Client: The target is Helix-turn-helix type 11 domain-containing protein, from Planctomycetota.

Target sequence: MSNPNITTEEAARCLRLLKAADKPMTAALIAARLYLSGSRETQRRHVRALIKHLRDECGTHIIATLWGGYFLTDDLQLWRDYNEGRSITAKRIFAEVHKRKRMLQDRTGQGFLFGQRMSVGLG

Starting minibinder: MTLREVERIGARNPKAGLRALRRYLRRRAASGRVSPATRRWIRERLAGMRQVRSREEFDNVVDSAAEL

The two are predicted to dock like this:
């Protein structure tokens, strides 16, 4: 796609946003919270590059939903299926987001995966 | 056609952009270089991408498709 200049600081800020979010975040929302410049298309491409960087360099388990944006997951099977060929149905992703929201609301993260203390939901 | 070209179409007309995106994905799925898992991933996306009602909805499905 593109080769935007990704800094370690930008990636860390993006990860903190995803960890703190209580629901999936769209690329547009992430771009706004990171104060990215440029056109909407440029900003969204920059966010896509940030997500790829976090997966490739930091080992984060970030899933993109069809309609609801990006979220972190601690479900290793969901991540493996997603990462292998991105063959996750919308139903399964929806169920996992709701499960993760319930788990995080009731206690601190248990360190199952790289995402912790995160409340995620789909409306 | 590239994903950038799909984005340009959708910026002017989200419904036309979705038609272009679906063509893009079908061509990727028909490629002899994609794994069965990737082909299944694409087919699941195509099944969910029936219409878009706004630029924002179009952008979200483009971002999902860019995961390939």

Consultant: All structures and effects of edits described here are computed predictions, not measurements.

Client: Could R55→N cost the binder some of its grip on the target?

Consultant: Yes, the predicted grip loosens. Binder R55, in helix 4, forms a salt bridge with target E41, despite the like charge of target R44 nearby. The shorter, neutral asparagine only grazes target R40. Losing the bridge probably outweighs any relief from repulsion.

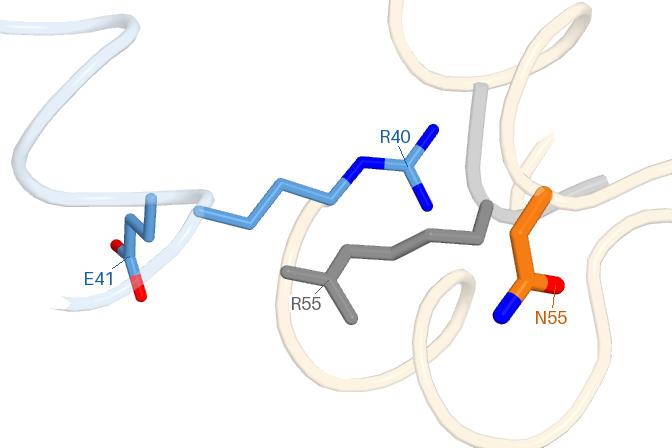
Binder edit R55→N near target R40 and E41, with the old side chain gray, the new one orange and target residues blue. In every panel, a dashed line is a polar contact in that particular model; the text goes by what most predictions agree on, which may be fewer bonds.

Client: Is the candidate with E7→V a worse binder than the baseline?

Consultant: Yes, it is predicted to bind far worse. Binder E7, in helix 1, makes salt bridges with target R44, R45 and R48. Valine offers these arginines no counter-charge, which may be why the candidate cannot be placed reliably on the target.

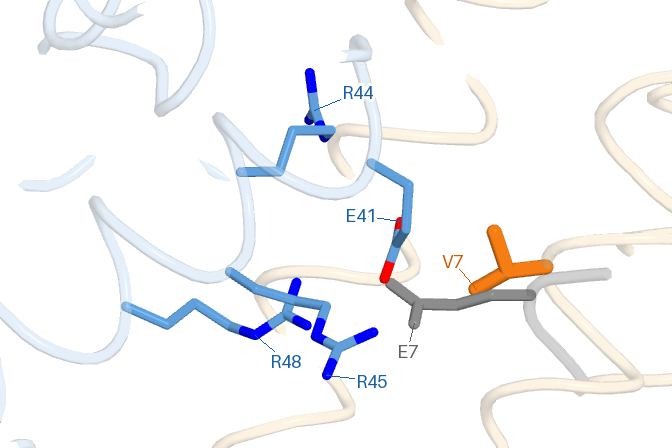
Binder edit E7→V with target E41, R44, R45 and R48.

Client: How does S64→P affect the thermodynamic favourability of binding?

Consultant: It goes down in the prediction. Binder S64, in helix 4, rests against target L66. Proline keeps that contact and adds target T65, but binder E67 loses touch with target A64. Proline lacks the backbone hydrogen-bond donor a helix uses, so local distortion is a plausible cause.

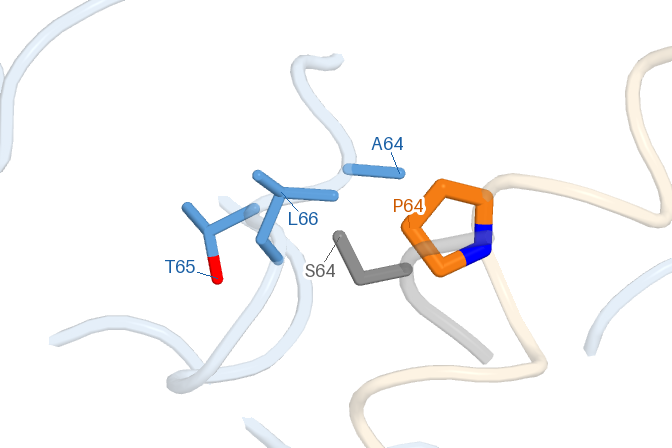
Binder edit S64→P with target A64, T65 and L66.

Client: In which direction does E7→L push binding?

Consultant: Sharply downward, as modelled. Glutamate's bridges to target R44, R45 and R48 are forfeited, and no dependable bound arrangement emerges. Leucine is closer to glutamate in length than valine is, which points to charge as the missing property.

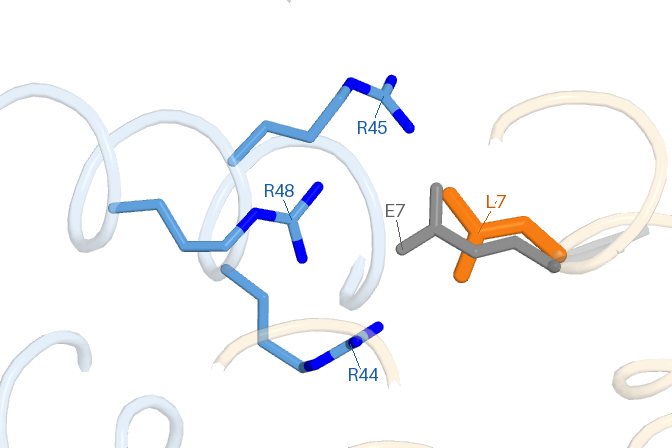
Binder edit E7→L, overlaid on the earlier design's pose, with target R44, R45 and R48.

Client: Would you call N60→V beneficial, detrimental or neutral?

Consultant: Beneficial, by prediction, and this candidate becomes the baseline. Binder N60, in helix 4, only brushes target T26, L66 and W67. Valine nestles against target T26, W67 and G68, and a small nonpolar side chain likely suits the tryptophan's surroundings better than an amide. Elsewhere, binder E56 gains a salt bridge with target R40.

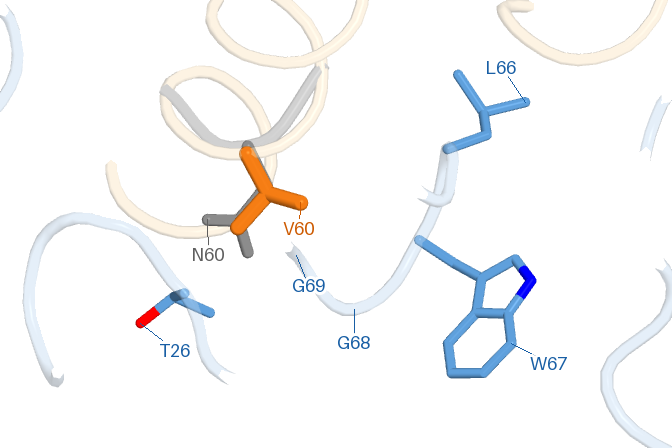
Binder edit N60→V with target T26, L66, W67 and G68.

Client: Could A37→K weaken the binder's hold?

Consultant: No, the computed hold tightens, so K37 joins V60 in the baseline. Alanine and lysine at this helix 3 position both lie against target E84. A positive charge may suit that acidic neighbour, though no salt bridge appears between them. The benefit could also be indirect: binder E44 gains a salt bridge to target R86 and a hydrogen bond to the backbone of target S87, while binder R45 gains one to the backbone of target G85.

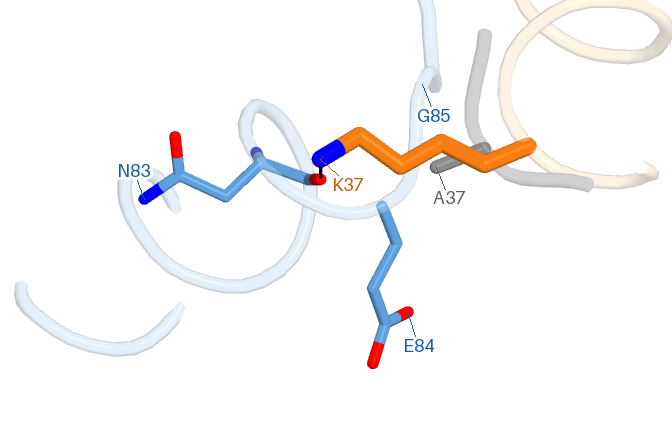
Binder edit A37→K with target N83, E84 and G85.

Client: Does E67→K make a worse binder than this baseline?

Consultant: Yes, predicted binding is far worse. Binder E67, just past helix 4, forms a salt bridge with target R55, hydrogen-bonds to target Y82 and touches target A64. With lysine, the binder's placement becomes uncertain. Reversing the charge presumably turns attraction to that arginine into repulsion.

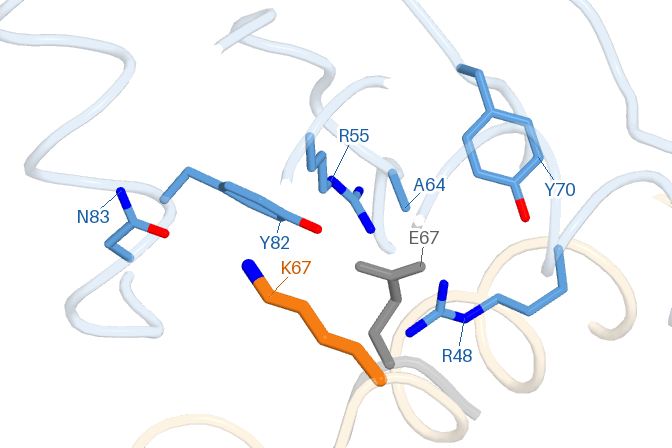
Binder edit E67→K with target R55, A64, Y82 and their neighbours.

Client: What happens to the favourability of binding with A66→G?

Consultant: It is predicted to fall. Binder A66, in helix 4, leans on target R48, whereas glycine makes no lasting contact. Binder R4 also leaves target R45, and binder E44 loses its bonds to target R86 and S87. Removing the methyl group probably costs both packing and helix stability.

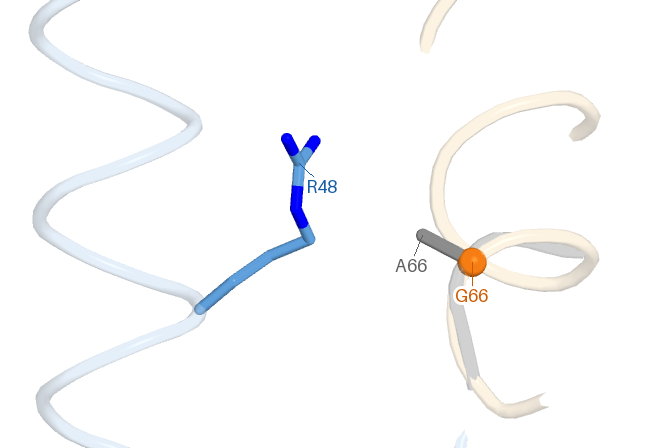
Binder edit A66→G with target R48.

Client: Which way does the binder edit R45→W move binding?

Consultant: Steeply downward, in the prediction. Binder R45, in helix 3, lies against target L66 and S87 and hydrogen-bonds to the target backbone at G85 and R86. The tryptophan candidate has no convincing docked position. A rigid, bulky ring probably cannot reproduce arginine's flexible reach and hydrogen bonding.

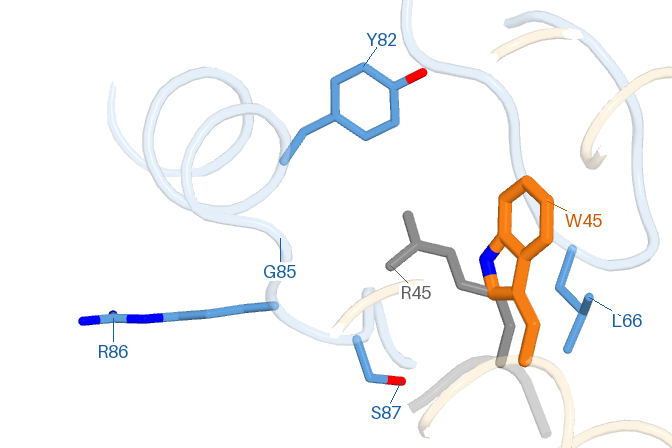
Binder edit R45→W with target L66, Y82, G85, R86 and S87.

Client: Which label fits the binder edit R55→H: beneficial, detrimental or neutral?

Consultant: Detrimental, as computed. In the baseline, binder R55 rests against target R40 and bridges to target E41. Histidine keeps no consistent contact, and gains at binder V60 and S64 do not compensate. Like asparagine, it seems to lack the length and charge to pair with that glutamate.

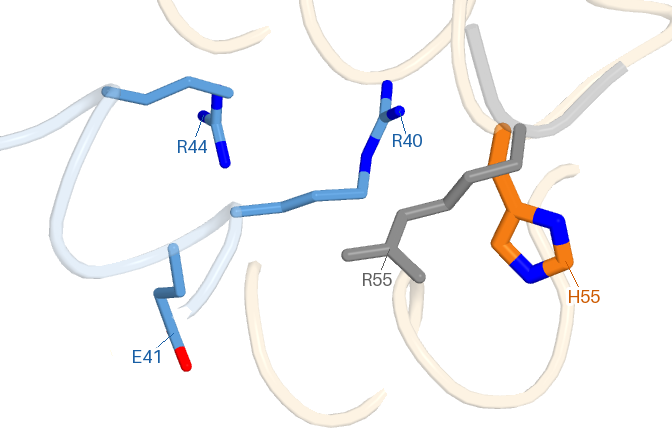
Binder edit R55→H with target R40, E41 and R44.

Client: Might Q51→L cost the binder some grip?

Consultant: Yes, the modelled grip loosens. Binder Q51, in the loop between helices 3 and 4, only skims target W67, and leucine finds no stable partner. Elsewhere, binder K37 leaves target E84 and binder E44 loses its bonds to target R86 and S87, while binder S64 gains contact with target A64. The loop may influence how the helices sit, but the local contacts explain little.

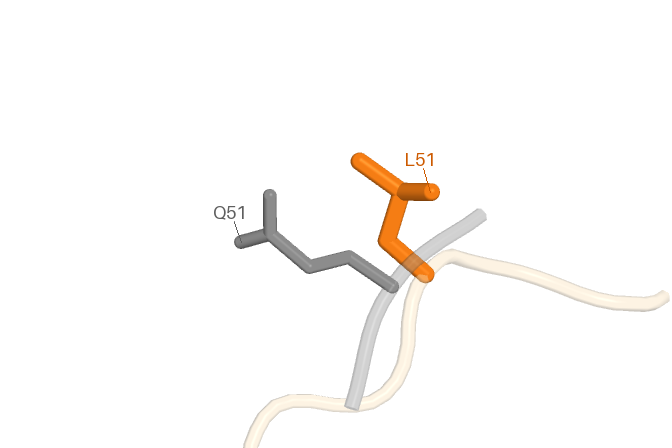
Binder edit Q51→L, with no target residue near enough to draw.

Client: Does the candidate with D59→N bind less well than the baseline?

Consultant: Yes, it is expected to bind worse. Binder D59, in helix 4, forms salt bridges with target R40 and R44. Asparagine still touches target R44 but makes neither bridge. The two side chains have nearly the same shape, so the lost charge is the likeliest cause, although contacts also shift elsewhere.

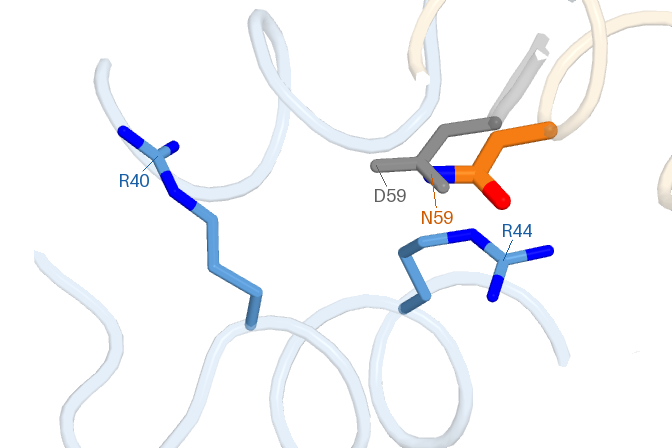
Binder edit D59→N with target R40 and R44.

Client: How does the favourability of binding respond to E57→Q?

Consultant: The computed favourability drops. Neither glutamate nor glutamine at this helix 4 position keeps in contact with the target. Among other shifts, binder M49 parts from target L66 and binder V52 from target W67. The effect looks indirect, and the contacts leave its cause unclear.

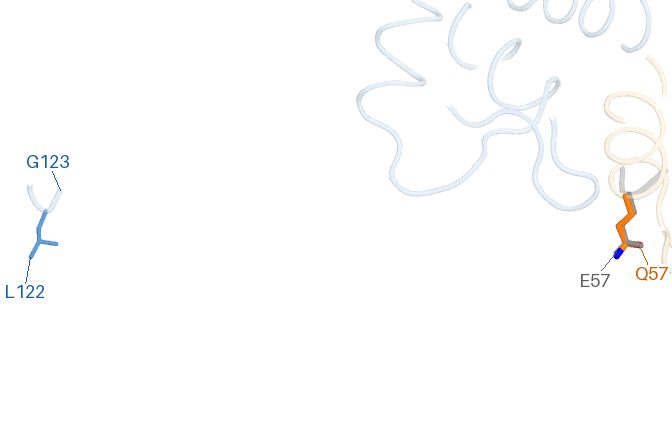
Binder edit E57→Q with target L122 and G123.

Client: In which direction does M49→N take binding?

Consultant: Far downward, by prediction. Binder M49, in the loop after helix 3, sits against target L66, and asparagine loses that contact. New contacts form elsewhere, but the salt bridges from binder E7 to target R48 and from binder E44 to target R86 disappear. Methionine's long nonpolar chain may anchor the binder on the leucine in a way a short amide cannot.

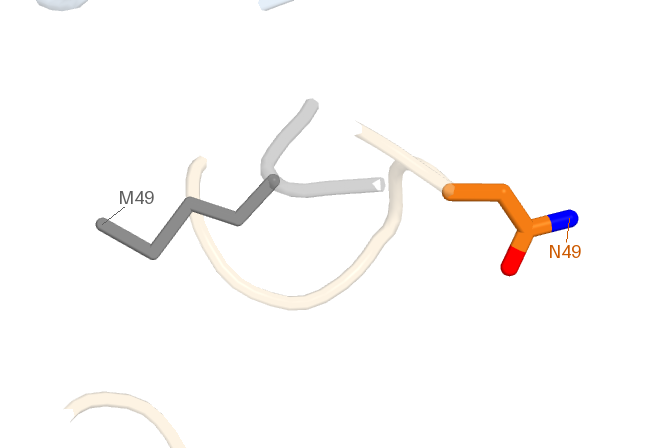
Binder edit M49→N, with the old binder overlaid on the new pose and no target residue near enough to draw.

Client: Is E7→K beneficial, detrimental or neutral?

Consultant: Strongly detrimental, as modelled. In this baseline, binder E7 pairs with target R44 and R48. Lysine would bring a positive charge to an already positive patch, a likely reason that no trustworthy complex is predicted.

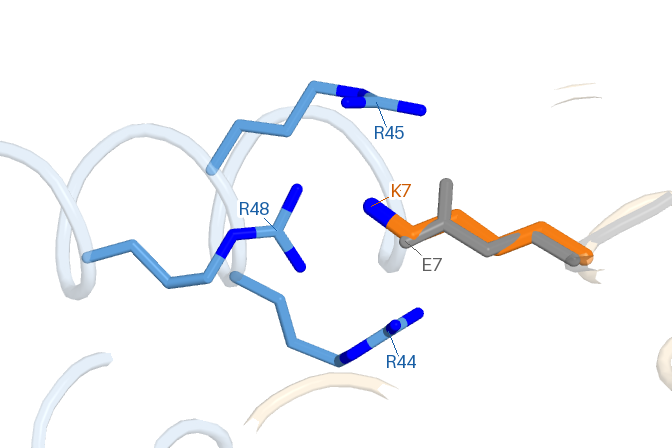
Binder edit E7→K, overlaid on the earlier design's pose, with target R44, R45 and R48.

Client: With V60 and K37 in the binder, could E7→L cost it any grip?

Consultant: Yes, the predicted grip loosens greatly. Leucine cannot replace the bridges to target R44 and R48, and the binder's position is again unresolved. The improvements elsewhere apparently do not make this glutamate dispensable.

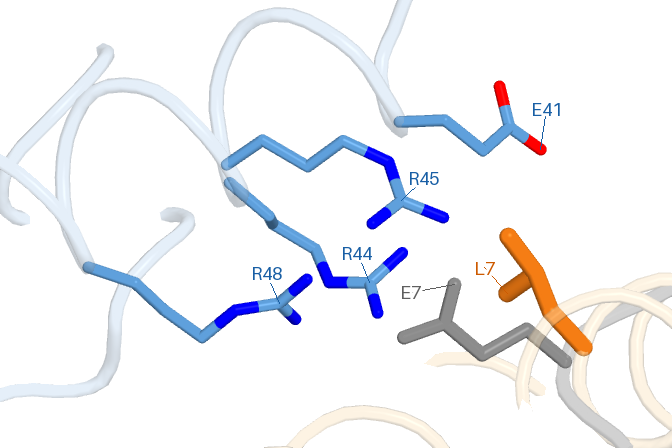
Binder edit E7→L, overlaid on the earlier design's pose, with target E41, R44, R45 and R48.

Client: Is the binder worse than the baseline after W41→R?

Consultant: No, it is predicted to bind better, and R41 is carried forward. Binder W41, in helix 3, lies against target G85. Arginine keeps that contact, reaches target N83 and hydrogen-bonds to its backbone, suggesting that a flexible donor suits this site. Binder V60 also gains target L66, and binder S64 bonds to the backbone of target A64. Binder K37 leaves target E84 and binder E44 loses its bonds to target R86 and S87, so those contacts appear optional.

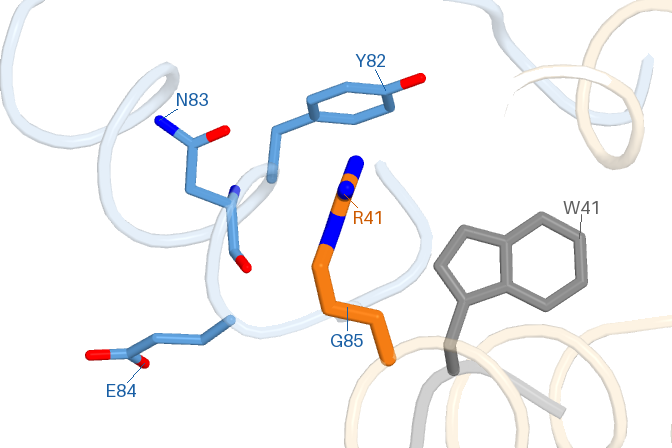
Binder edit W41→R with target Y82, N83, E84 and G85.

Client: What does E67→D do to the thermodynamic favourability of binding?

Consultant: It is about unchanged in the prediction, and the baseline keeps E67. Aspartate preserves the salt bridge to target R55 and the hydrogen bond to target Y82, giving up the packing against that tyrosine. Taken with the lysine result, this suggests charge matters more here than length.

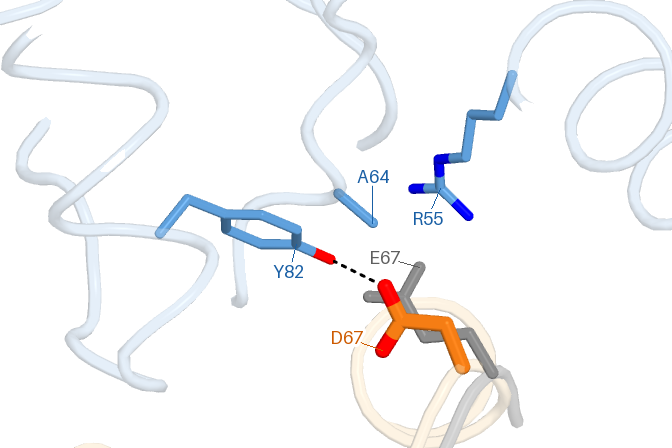
Binder edit E67→D with target R55, A64 and Y82.

Client: Which design comes out best overall?

Consultant: The one carrying N60→V, A37→K and W41→R. It is predicted to bind far better than the start, with a confidently modelled interface.

Its sequence: MTLREVERIGARNPKAGLRALRRYLRRRAASGRVSPKTRRRIRERLAGMRQVRSREEFDVVVDSAAEL

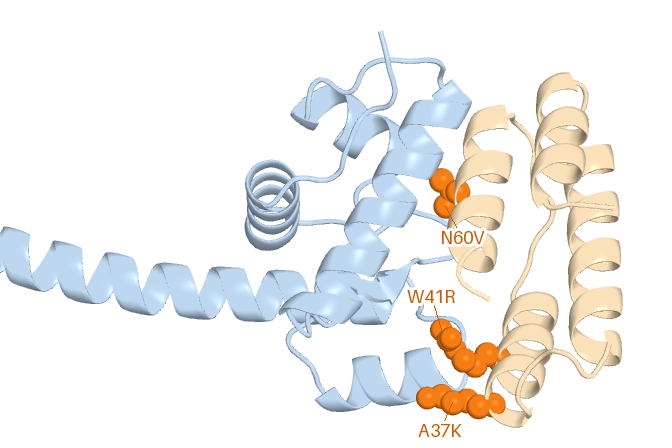
The whole final complex, with the target pale blue, the binder pale orange and the side chains changed by A37→K, W41→R and N60→V as orange spheres.

Client: What does this target want from a binder?

Consultant: The predictions favor acidic side chains facing its arginines: binder E7 against target R44, R45 and R48, binder D59 against target R40 and R44, and glutamate or aspartate at binder position 67 against target R55. Binder D63 also bridges to target R44 and R48, though no edit tests it. Target E41, in turn, is best matched by arginine among the residues tried at binder position 55.

Around target L66 and W67, they favor nonpolar packing from binder M49 and V60. Near the target stretch from Y82 to S87, they favor arginines at binder positions 41 and 45. Lysine is preferred to alanine at binder position 37, for less certain reasons.

They disfavor removing or reversing the paired charges, an aromatic ring in place of binder R45, a short polar residue in place of binder M49, and helix-weakening proline at binder position 64 or glycine at 66. They also favor keeping binder Q51 and E57, so a position with little target contact is not necessarily free to change.